# Fitting a minibinder to the strands of a bacterial nucleoside phosphorylase

A surface made largely of β-strands poses a mixed chemical problem. Backbone groups need well-aligned hydrogen-bond partners, nonpolar side chains need cover, and charged ones need compensation for any water they lose. Here that surface belongs to a bacterial pyrimidine/purine nucleoside phosphorylase, and its partner is a 91-residue minibinder.

Target sequence: MTYISPSQFANVSVTCKANLYFDGRVVSHSLTFADGSRKTLGLIYPGSYRFNTEAAEKMEIISGSCRVRIGGQEKWIGFAAGTWFEVPGNSSFEIAVEEGITEYVCSFV

Starting binder: SRRTHLSLSEAEEVAEEAAELIREQLNIDPDDLSAYAKIEDGRAVFTFEDADGEPLYSYELMKDGILMNLIQGESQADNLRVHDIVDDLIQ

A model of the two together, with the target as the first chain:
């Protein structure tokens, strides 16, 4: 069993308007699935960014790599494509991309 | 200071030491976890496999630290513990 999303999602609704963060350096589109659940597909350009969470989130890295520091922790941890991390609700994380574009799938719990 | 380059023999030592600590801290029987290392494109790669030889965790040593290349574990707490074991050995 793996925690990695398939290479394609079928039969989803895509919200055409992008979610833009940090002057467009982080960009995502929301997906709504038939069961009403939601995910986002996103791109992260080089830079360092801080996000707050309301719901818990699972971040799957699809392409590229990043370093992440989850709120309340002191270490930065590197994640390459094919790996994932979770962030509790009502928390935060910092995510840094040194070069290239990192692609992700975010799921909400 | 962080080590950024390892010879193959050094990487194999790290993999074996990490495997012992992982088995201890996650209560894994010795036969249920194996480890090996290789050098790919000048960088050490450490891999930890289950009893069936399926990769559970893999790490690549980069100039700014280790990078997780594969996670098959479902527990983030366990996954982070494995990461810290490997990371501490290459400090």
């Amino acid at each position: 069993m793996t925690y990695i999303s398939p290479s394609q999602f079928a039969n989803v609704s895509v919200t055409c308007k992008a979610n833009l963060y940090f002057d467009g350096r982080v960009v995502s589109h929301s997906l709504t699935f038939a069961d009403g659940s939601r995910k986002t597909l996103g791109l992260i350009y080089p830079g360092s960014y801080r996000f707050n969470t309301e719901a818990a989130e699972k971040m799957e890295i699809i392409s590229g790599s990043c370093r992440v520091r989850i709120g309340g922790q002191e270490k930065w941890i590197g994640f390459a494509a094919g790996t994932w991390f979770e962030v509790p609700g009502n928390s935060s994380f910092e995510i840094a991309v040194e070069e290239g574009i990192t692609e992700y799938v975010c799921s909400f719990v | 200071s962080r080590r950024t380059h390892l010879s193959l023999s050094e990487a194999e030592e790290v993999a074996e030491e990490a495997a012992e600590l992982i088995r201890e801290q996650l209560n894994i029987d010795p036969d249920d976890l194996s480890a090996y290392a290789k050098i790919e494109d000048g960088r050490a790669v450490f891999t930890f496999e289950d009893a069936d030889g399926e990769p559970l965790y893999s790490y690549e040593l980069m100039k700014d630290g280790i990078l997780m290349n594969l996670i098959q574990g479902e527990s983030q707490a366990d996954n982070l513990r494995v990461h810290d074991i490997v990371d501490d050995l290459i400090q």

Every structure and change in binding described here comes from computer prediction, not from laboratory measurement. Each mutant is made from, and compared with, the best design so far, called the incumbent. Replacements are always in the binder.

## 1. I71T and N79V

For predicted binding, I71T with N79V is highly detrimental. In the incumbent, Ile71 on strand 4 rests against the target's Thr83, while Asn79 on helix 2 grazes the target's Trp84. The mutant has no reliable placement. A smaller, polar threonine may weaken the packing, but its effect cannot be separated from that of N79V.

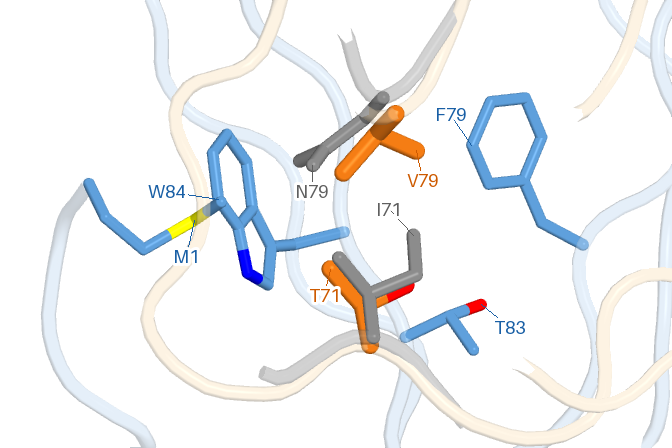
I71T and N79V near target Phe79, Thr83 and Trp84, with old side chains gray, new ones orange and target residues blue. Only one of the repeated predictions is pictured each time, with dashes for its possible hydrogen bonds; the description keeps to bonds found in a majority of the models.

## 2. E74W

E74W versus the incumbent: much weaker in the prediction. The binder's loop residue Glu74 lies against the target's Met1 and Tyr3, and with tryptophan there, no convincing complex forms. The bulky ring may not fit, or the loop may depend on glutamate itself.

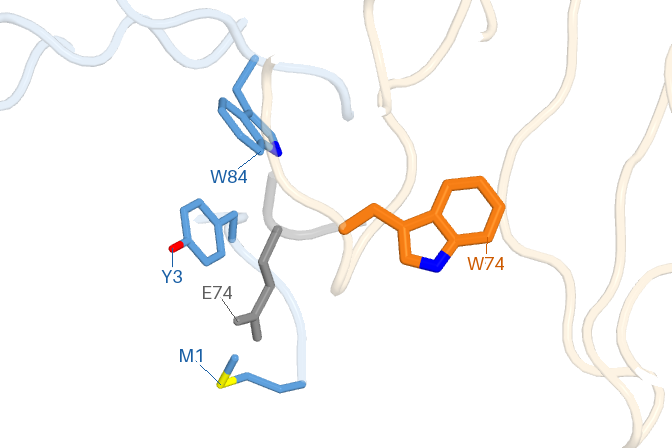
E74W overlaid on the incumbent's pose, beside target Met1, Tyr3 and Trp84.

## 3. L67V and N69R

The mutant carrying L67V and N69R is predicted to engage the target less strongly than the incumbent. On strand 4, Leu67 covers the target's Ser65, Gly78, Phe79 and Ala80, whereas the shorter valine no longer reaches Ser65. Arg69, like the asparagine it replaces, only brushes target Ala80, Ala81 and Thr83. Lost packing is a plausible cause, though either replacement could be responsible.

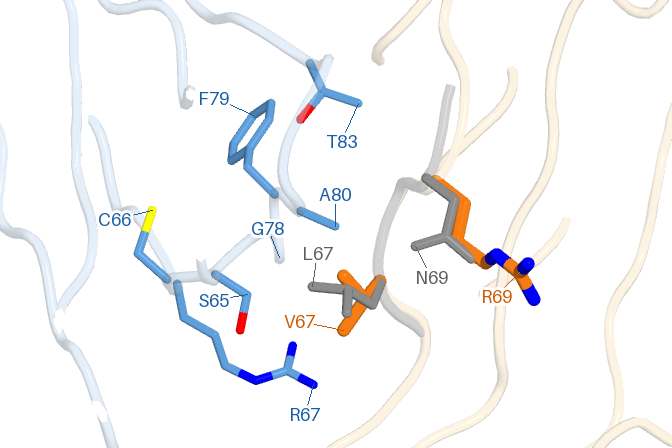
L67V and N69R with target Ser65, Gly78, Phe79, Ala80 and Thr83.

## 4. Q76Y

As far as modelled binding goes, Q76Y is very harmful. Gln76, on binder helix 2, sits against the target's Trp84 and Glu86 and hydrogen-bonds to the Glu86 backbone. The tyrosine mutant cannot be placed with confidence. Its rigid ring probably cannot reproduce the fit of a slender, flexible amide.

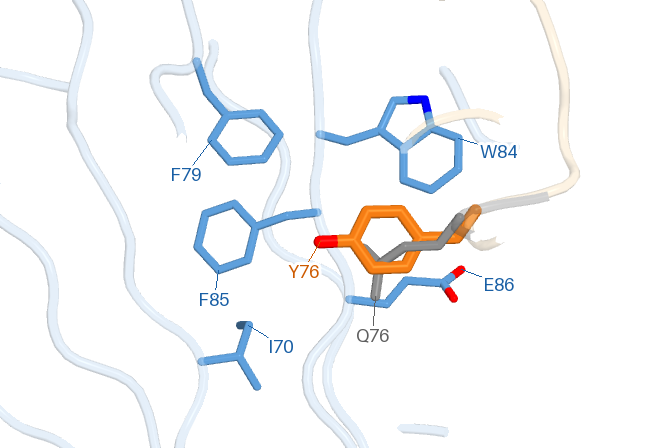
Q76Y with target Trp84, Phe85 and Glu86.

## 5. D64E

D64E against the incumbent: about equivalent in computed binding. The binder's loop residue Asp64 forms a salt bridge with target Arg67, close to the like charge of target Glu98. Glutamate exchanges that bridge for packing and a backbone hydrogen bond with Arg67, and remains near Glu98. The trade appears to be even, and Asp64 stays.

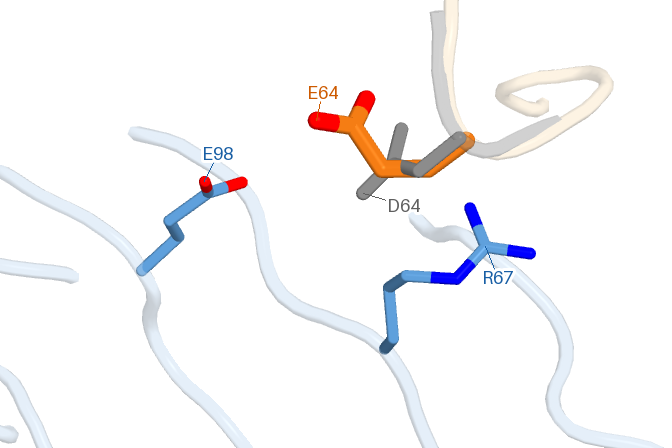
D64E with target Arg67 and Glu98.

## 6. E74D and Q76V

With E74D and Q76V, the binder is expected to hold the target far less strongly than the incumbent does. No dependable pose emerges. Aspartate shortens the loop side chain that meets target Met1 and Tyr3, and valine removes the amide that bonds to the backbone of target Glu86. Either loss might be enough.

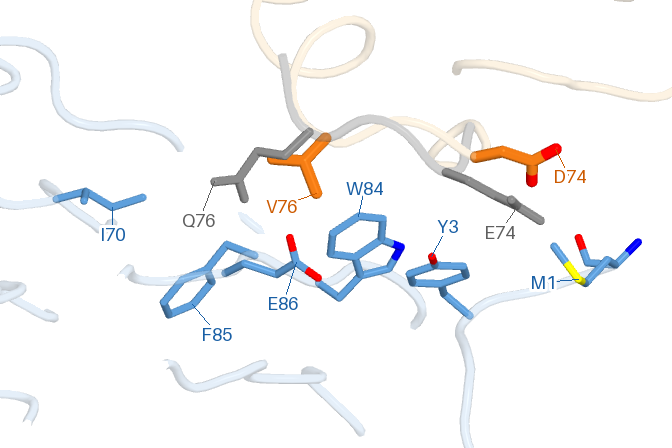
E74D and Q76V overlaid on the incumbent's pose, near target Met1, Tyr3, Trp84 and Glu86.

## 7. D84T and D87K

For predicted binding, D84T with D87K is severely detrimental. In the incumbent, Asp84, Asp87 and Asp88 on helix 2 all form salt bridges with the target's Lys75. The mutant removes one negative charge, reverses another, and finds no trustworthy position. Disruption of this acidic cluster is the likely reason, though the share of each replacement is unknown.

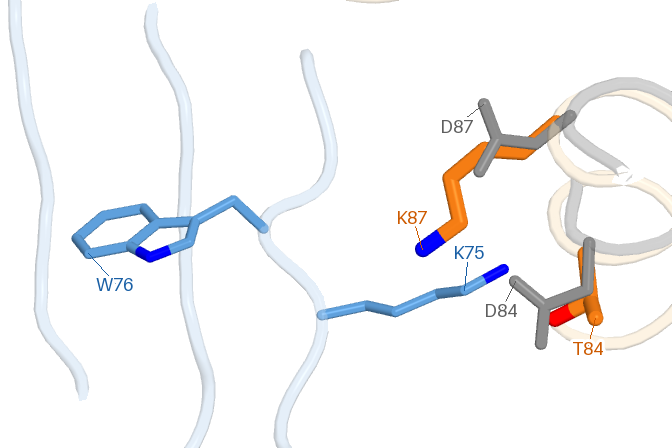
D84T and D87K overlaid on the incumbent's pose, with target Lys75 and Trp76.

## 8. D84E

D84E versus the incumbent: far weaker, as modelled. Glutamate keeps the charge with which binder Asp84 pairs with target Lys75, yet the complex becomes uncertain. Charge alone therefore seems insufficient. An extra methylene may put the carboxylate in the wrong place.

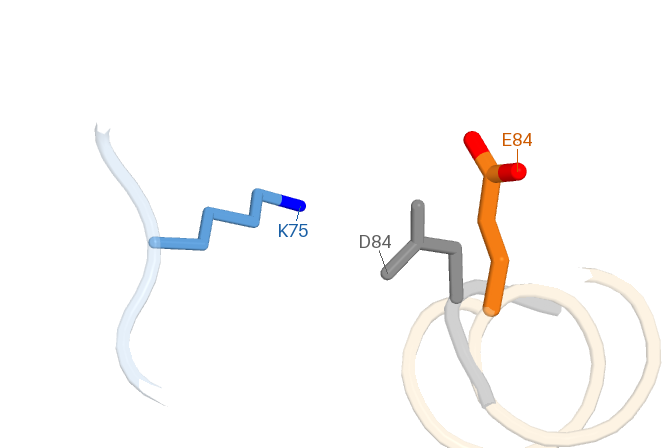
D84E beside target Lys75.

## 9. I71V

The I71V mutant is predicted to engage the target about as strongly as the incumbent. Valine preserves isoleucine's contact with target Thr83, and binder Met68 gains packing against target Ile77. A smaller nonpolar, branched side chain apparently suffices here, but the replacement is not adopted.

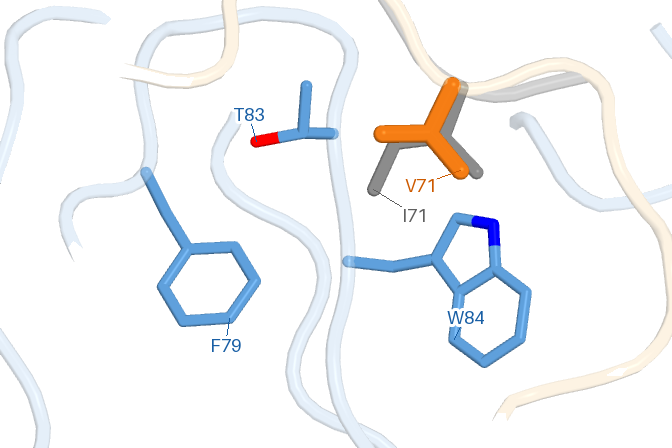
I71V with target Phe79, Thr83 and Trp84.

## 10. N69T

As far as computed binding goes, N69T is beneficial, and this mutant becomes the incumbent. Both side chains only skim the target's Ala80, Ala81 and Thr83, although binder Ile71 now also reaches target Trp84. The direct contacts explain little. Threonine favors β-strand geometry more than asparagine does, so it may steady strand 4.

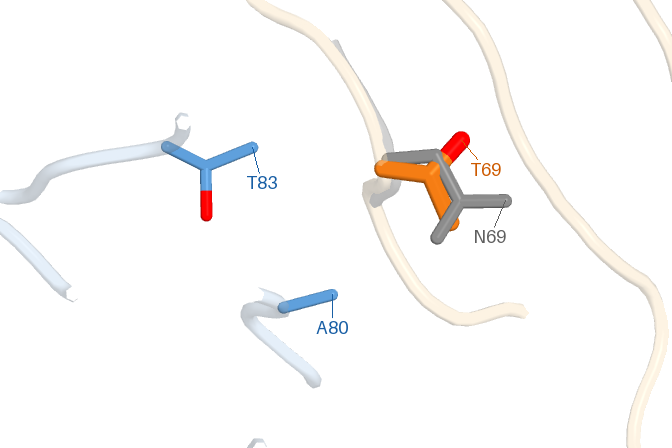
N69T with target Ala80 and Thr83.

## 11. M62E

M62E against the incumbent: roughly equivalent in the prediction. Met62, on binder strand 3, hardly meets target Arg67, whereas glutamate forms a salt bridge with it. However, binder Asp64 loses its own bridge to that arginine, and binder Ile71 leaves target Trp84. Gains and losses seem to cancel, and the incumbent is unchanged.

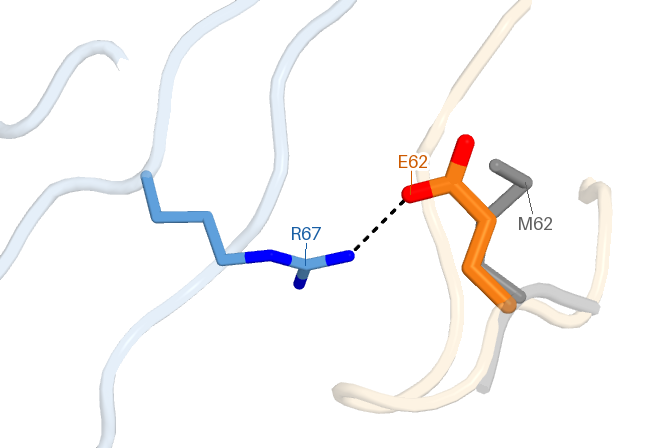
M62E beside target Arg67.

## 12. E74R

The E74R mutant is expected to bind far less strongly than the incumbent. Binder Glu74 lies against target Tyr3 at this stage, and arginine leaves no well-defined complex. Together with the tryptophan result, this suggests that the loop needs glutamate's size, its charge or both.

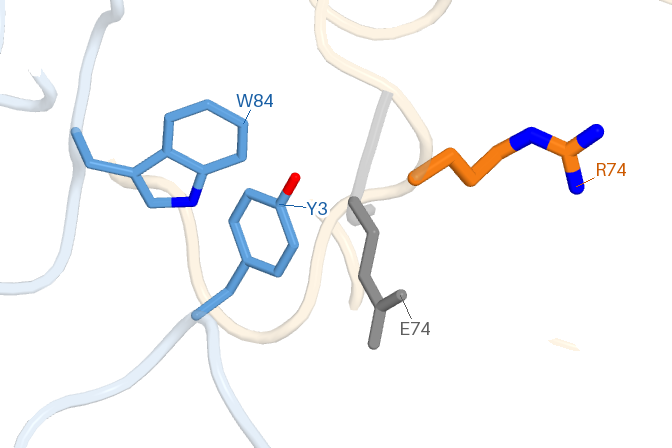
E74R overlaid on the incumbent's pose, with target Tyr3 and Trp84.

## 13. I71V and H83Y

For modelled binding, I71V with H83Y is beneficial, and both are carried forward. Binder Val71 keeps contact with target Thr83 but gives up Phe79 and Trp84. On helix 2, Tyr83 retains histidine's packing against target Ile77 and adds a hydrogen bond to the backbone of target Gly78. Binder Leu80 also comes to rest on Ile77. The tyrosine's longer reach is an attractive explanation, since I71V was neutral earlier, but that was in a different incumbent and H83Y is not tested alone.

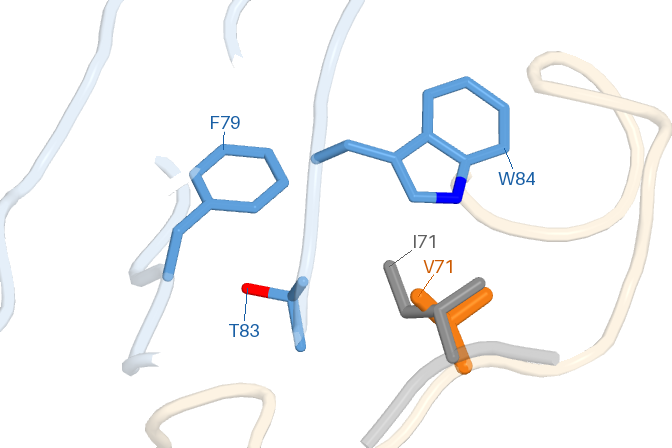
I71V with target Phe79, Thr83 and Trp84.

## 14. Q72V

Q72V versus the incumbent: weaker by prediction. Neither glutamine nor valine makes a persistent target contact from this binder loop position, so the contacts do not explain the loss. Gln72 stays.

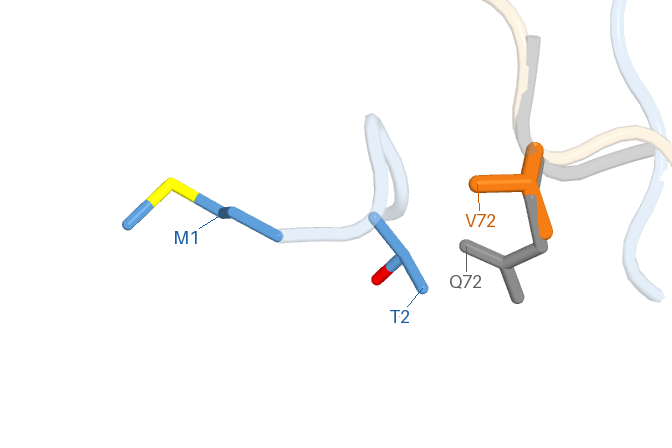
Q72V with target Met1 and Thr2.

## 15. M62E

Made in the present incumbent, the M62E mutant is predicted to engage the target far more strongly, and it takes over. Glu62, like methionine, only grazes target Arg67. The changes lie along binder strand 4. Ile66 trades a backbone hydrogen bond to target Arg67 for packing against Arg67 and Trp76, while Leu67 leaves target Ser65 and pairs its backbone with target Gly78.

This suggests that the strand settles into a different alignment, though how glutamate would prompt that is unclear. The same replacement is neutral in mutant 11, so its value depends on the surrounding sequence.

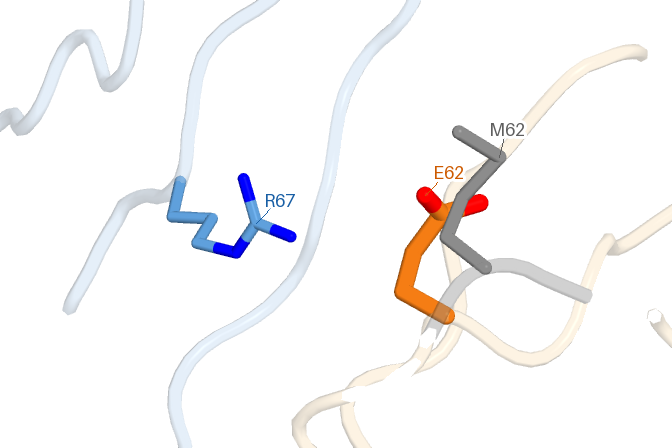
M62E with target Arg67.

## 16. L67N

As far as predicted binding goes, L67N is strongly detrimental. Binder Leu67 shares a backbone hydrogen bond with target Gly78. Asparagine could in principle do the same, yet the mutant has no credible docked arrangement. Its polarity and lower preference for strands may unsettle the segment that presents this backbone.

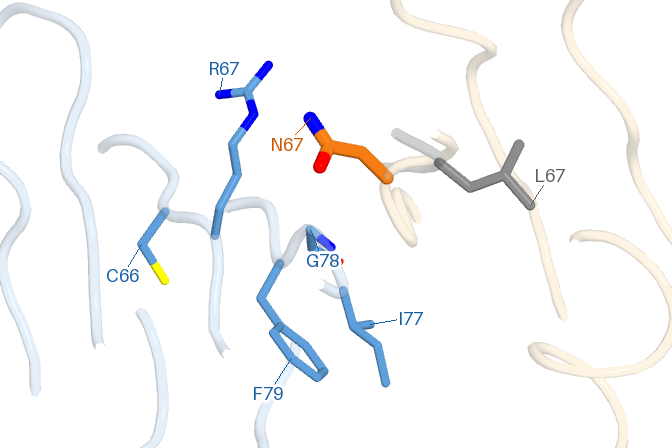
L67N overlaid on the incumbent's pose, near target Ile77, Gly78 and Phe79.

## 17. D64W

D64W against the incumbent: much weaker in computed binding. Tryptophan replaces the salt bridge to target Arg67 with packing against Arg67 and Gly78, and the binder shifts. Its Ile66 takes over from Leu67 as the backbone partner of target Gly78 and loses its packing against target Arg67 and Trp76. Binder Leu67 now leans on target Gly78 and Phe79. Since glutamate was tolerated earlier without the bridge, bulk or loss of charge is the likelier problem.

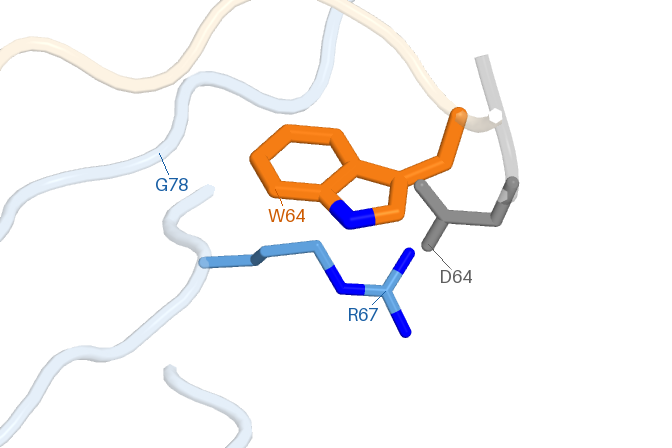
D64W with target Arg67 and Gly78.

## 18. M68W and T69F

The mutant with M68W and T69F is modelled to engage the target less strongly than the incumbent. On strand 4, Trp68 keeps methionine's contacts with target Ser65, Gly78 and Phe79, adds Cys66 and Arg67, and loses Ala80. Phe69 maintains backbone pairing with target Gly78 and Ala80 and spreads over Ile77, Phe79 and Thr83, but lacks the hydroxyl with which threonine bonds to the Gly78 backbone.

Farther away, binder Gln76 loses its hold on target Glu86, and binder Tyr83 loses a hydrogen bond, which in the incumbent goes to the backbone of target Trp76. Together, the larger rings may gain local packing at the cost of displacing helix 2.

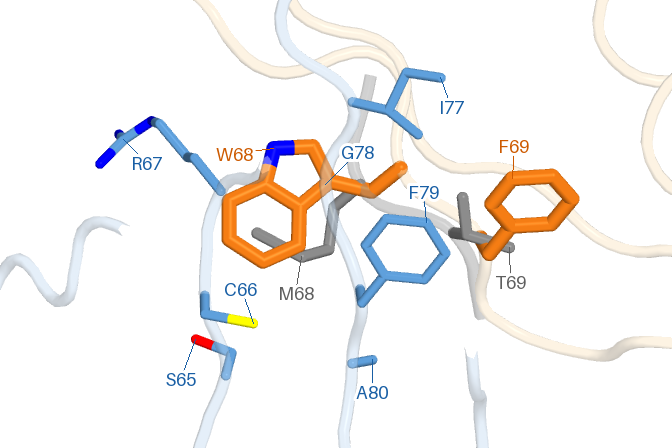
M68W and T69F with target Ser65, Arg67, Ile77, Gly78, Phe79 and Ala80.

## The final design and what the target wants

The best design is mutant 15, which carries M62E, N69T, I71V and H83Y. It is predicted to bind far better than the starting binder, with a confidently modelled interface.

Final binder: SRRTHLSLSEAEEVAEEAAELIREQLNIDPDDLSAYAKIEDGRAVFTFEDADGEPLYSYELEKDGILMTLVQGESQADNLRVYDIVDDLIQ

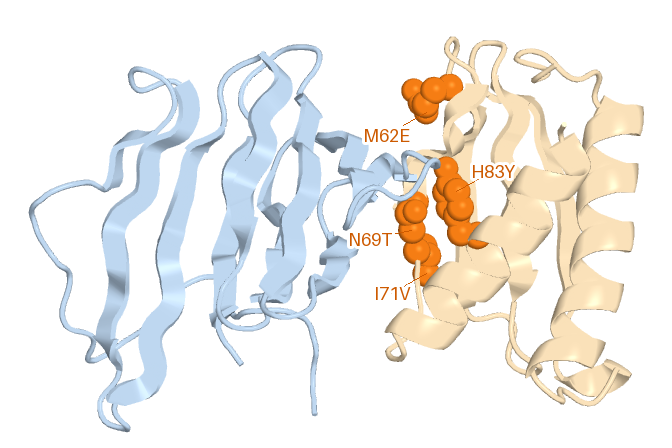
The whole final complex, with the target pale blue, the binder pale orange and side chains that differ from the start as orange spheres.

The predictions favor a binder strand that pairs with the backbone of target Gly78 and Ala80. Binder Leu67 and Thr69 now do this in place of Met68, consistent with a slip of about one residue along the strand. Medium-sized nonpolar side chains suit the neighboring surface: binder Ile66 covers target Arg67, Trp76 and Ile77, and binder Met68 covers target Ser65 and Gly78 through Ala80.

Around this strand, the predictions favor acids facing the target's positive charges, with binder Asp64 at Arg67 and binder Asp84, Asp87 and Asp88 around Lys75. They also favor side chains that both pack and hydrogen-bond to the target's backbone, as binder Gln72 does at Trp84, Gln76 at Glu86, and Tyr83 at Ile77 and Trp76. Glutamate is preferred at binder positions 62 and 74, although neither is a main contact in the final complex.

The changes they disfavor in the binder are large aromatic rings at 64, 74, 76 or at 68 and 69 together, arginine at 74, asparagine at 67 and valine at 72. The aspartates around target Lys75 are also best left alone, since even lengthening Asp84 to glutamate sharply reduces predicted binding.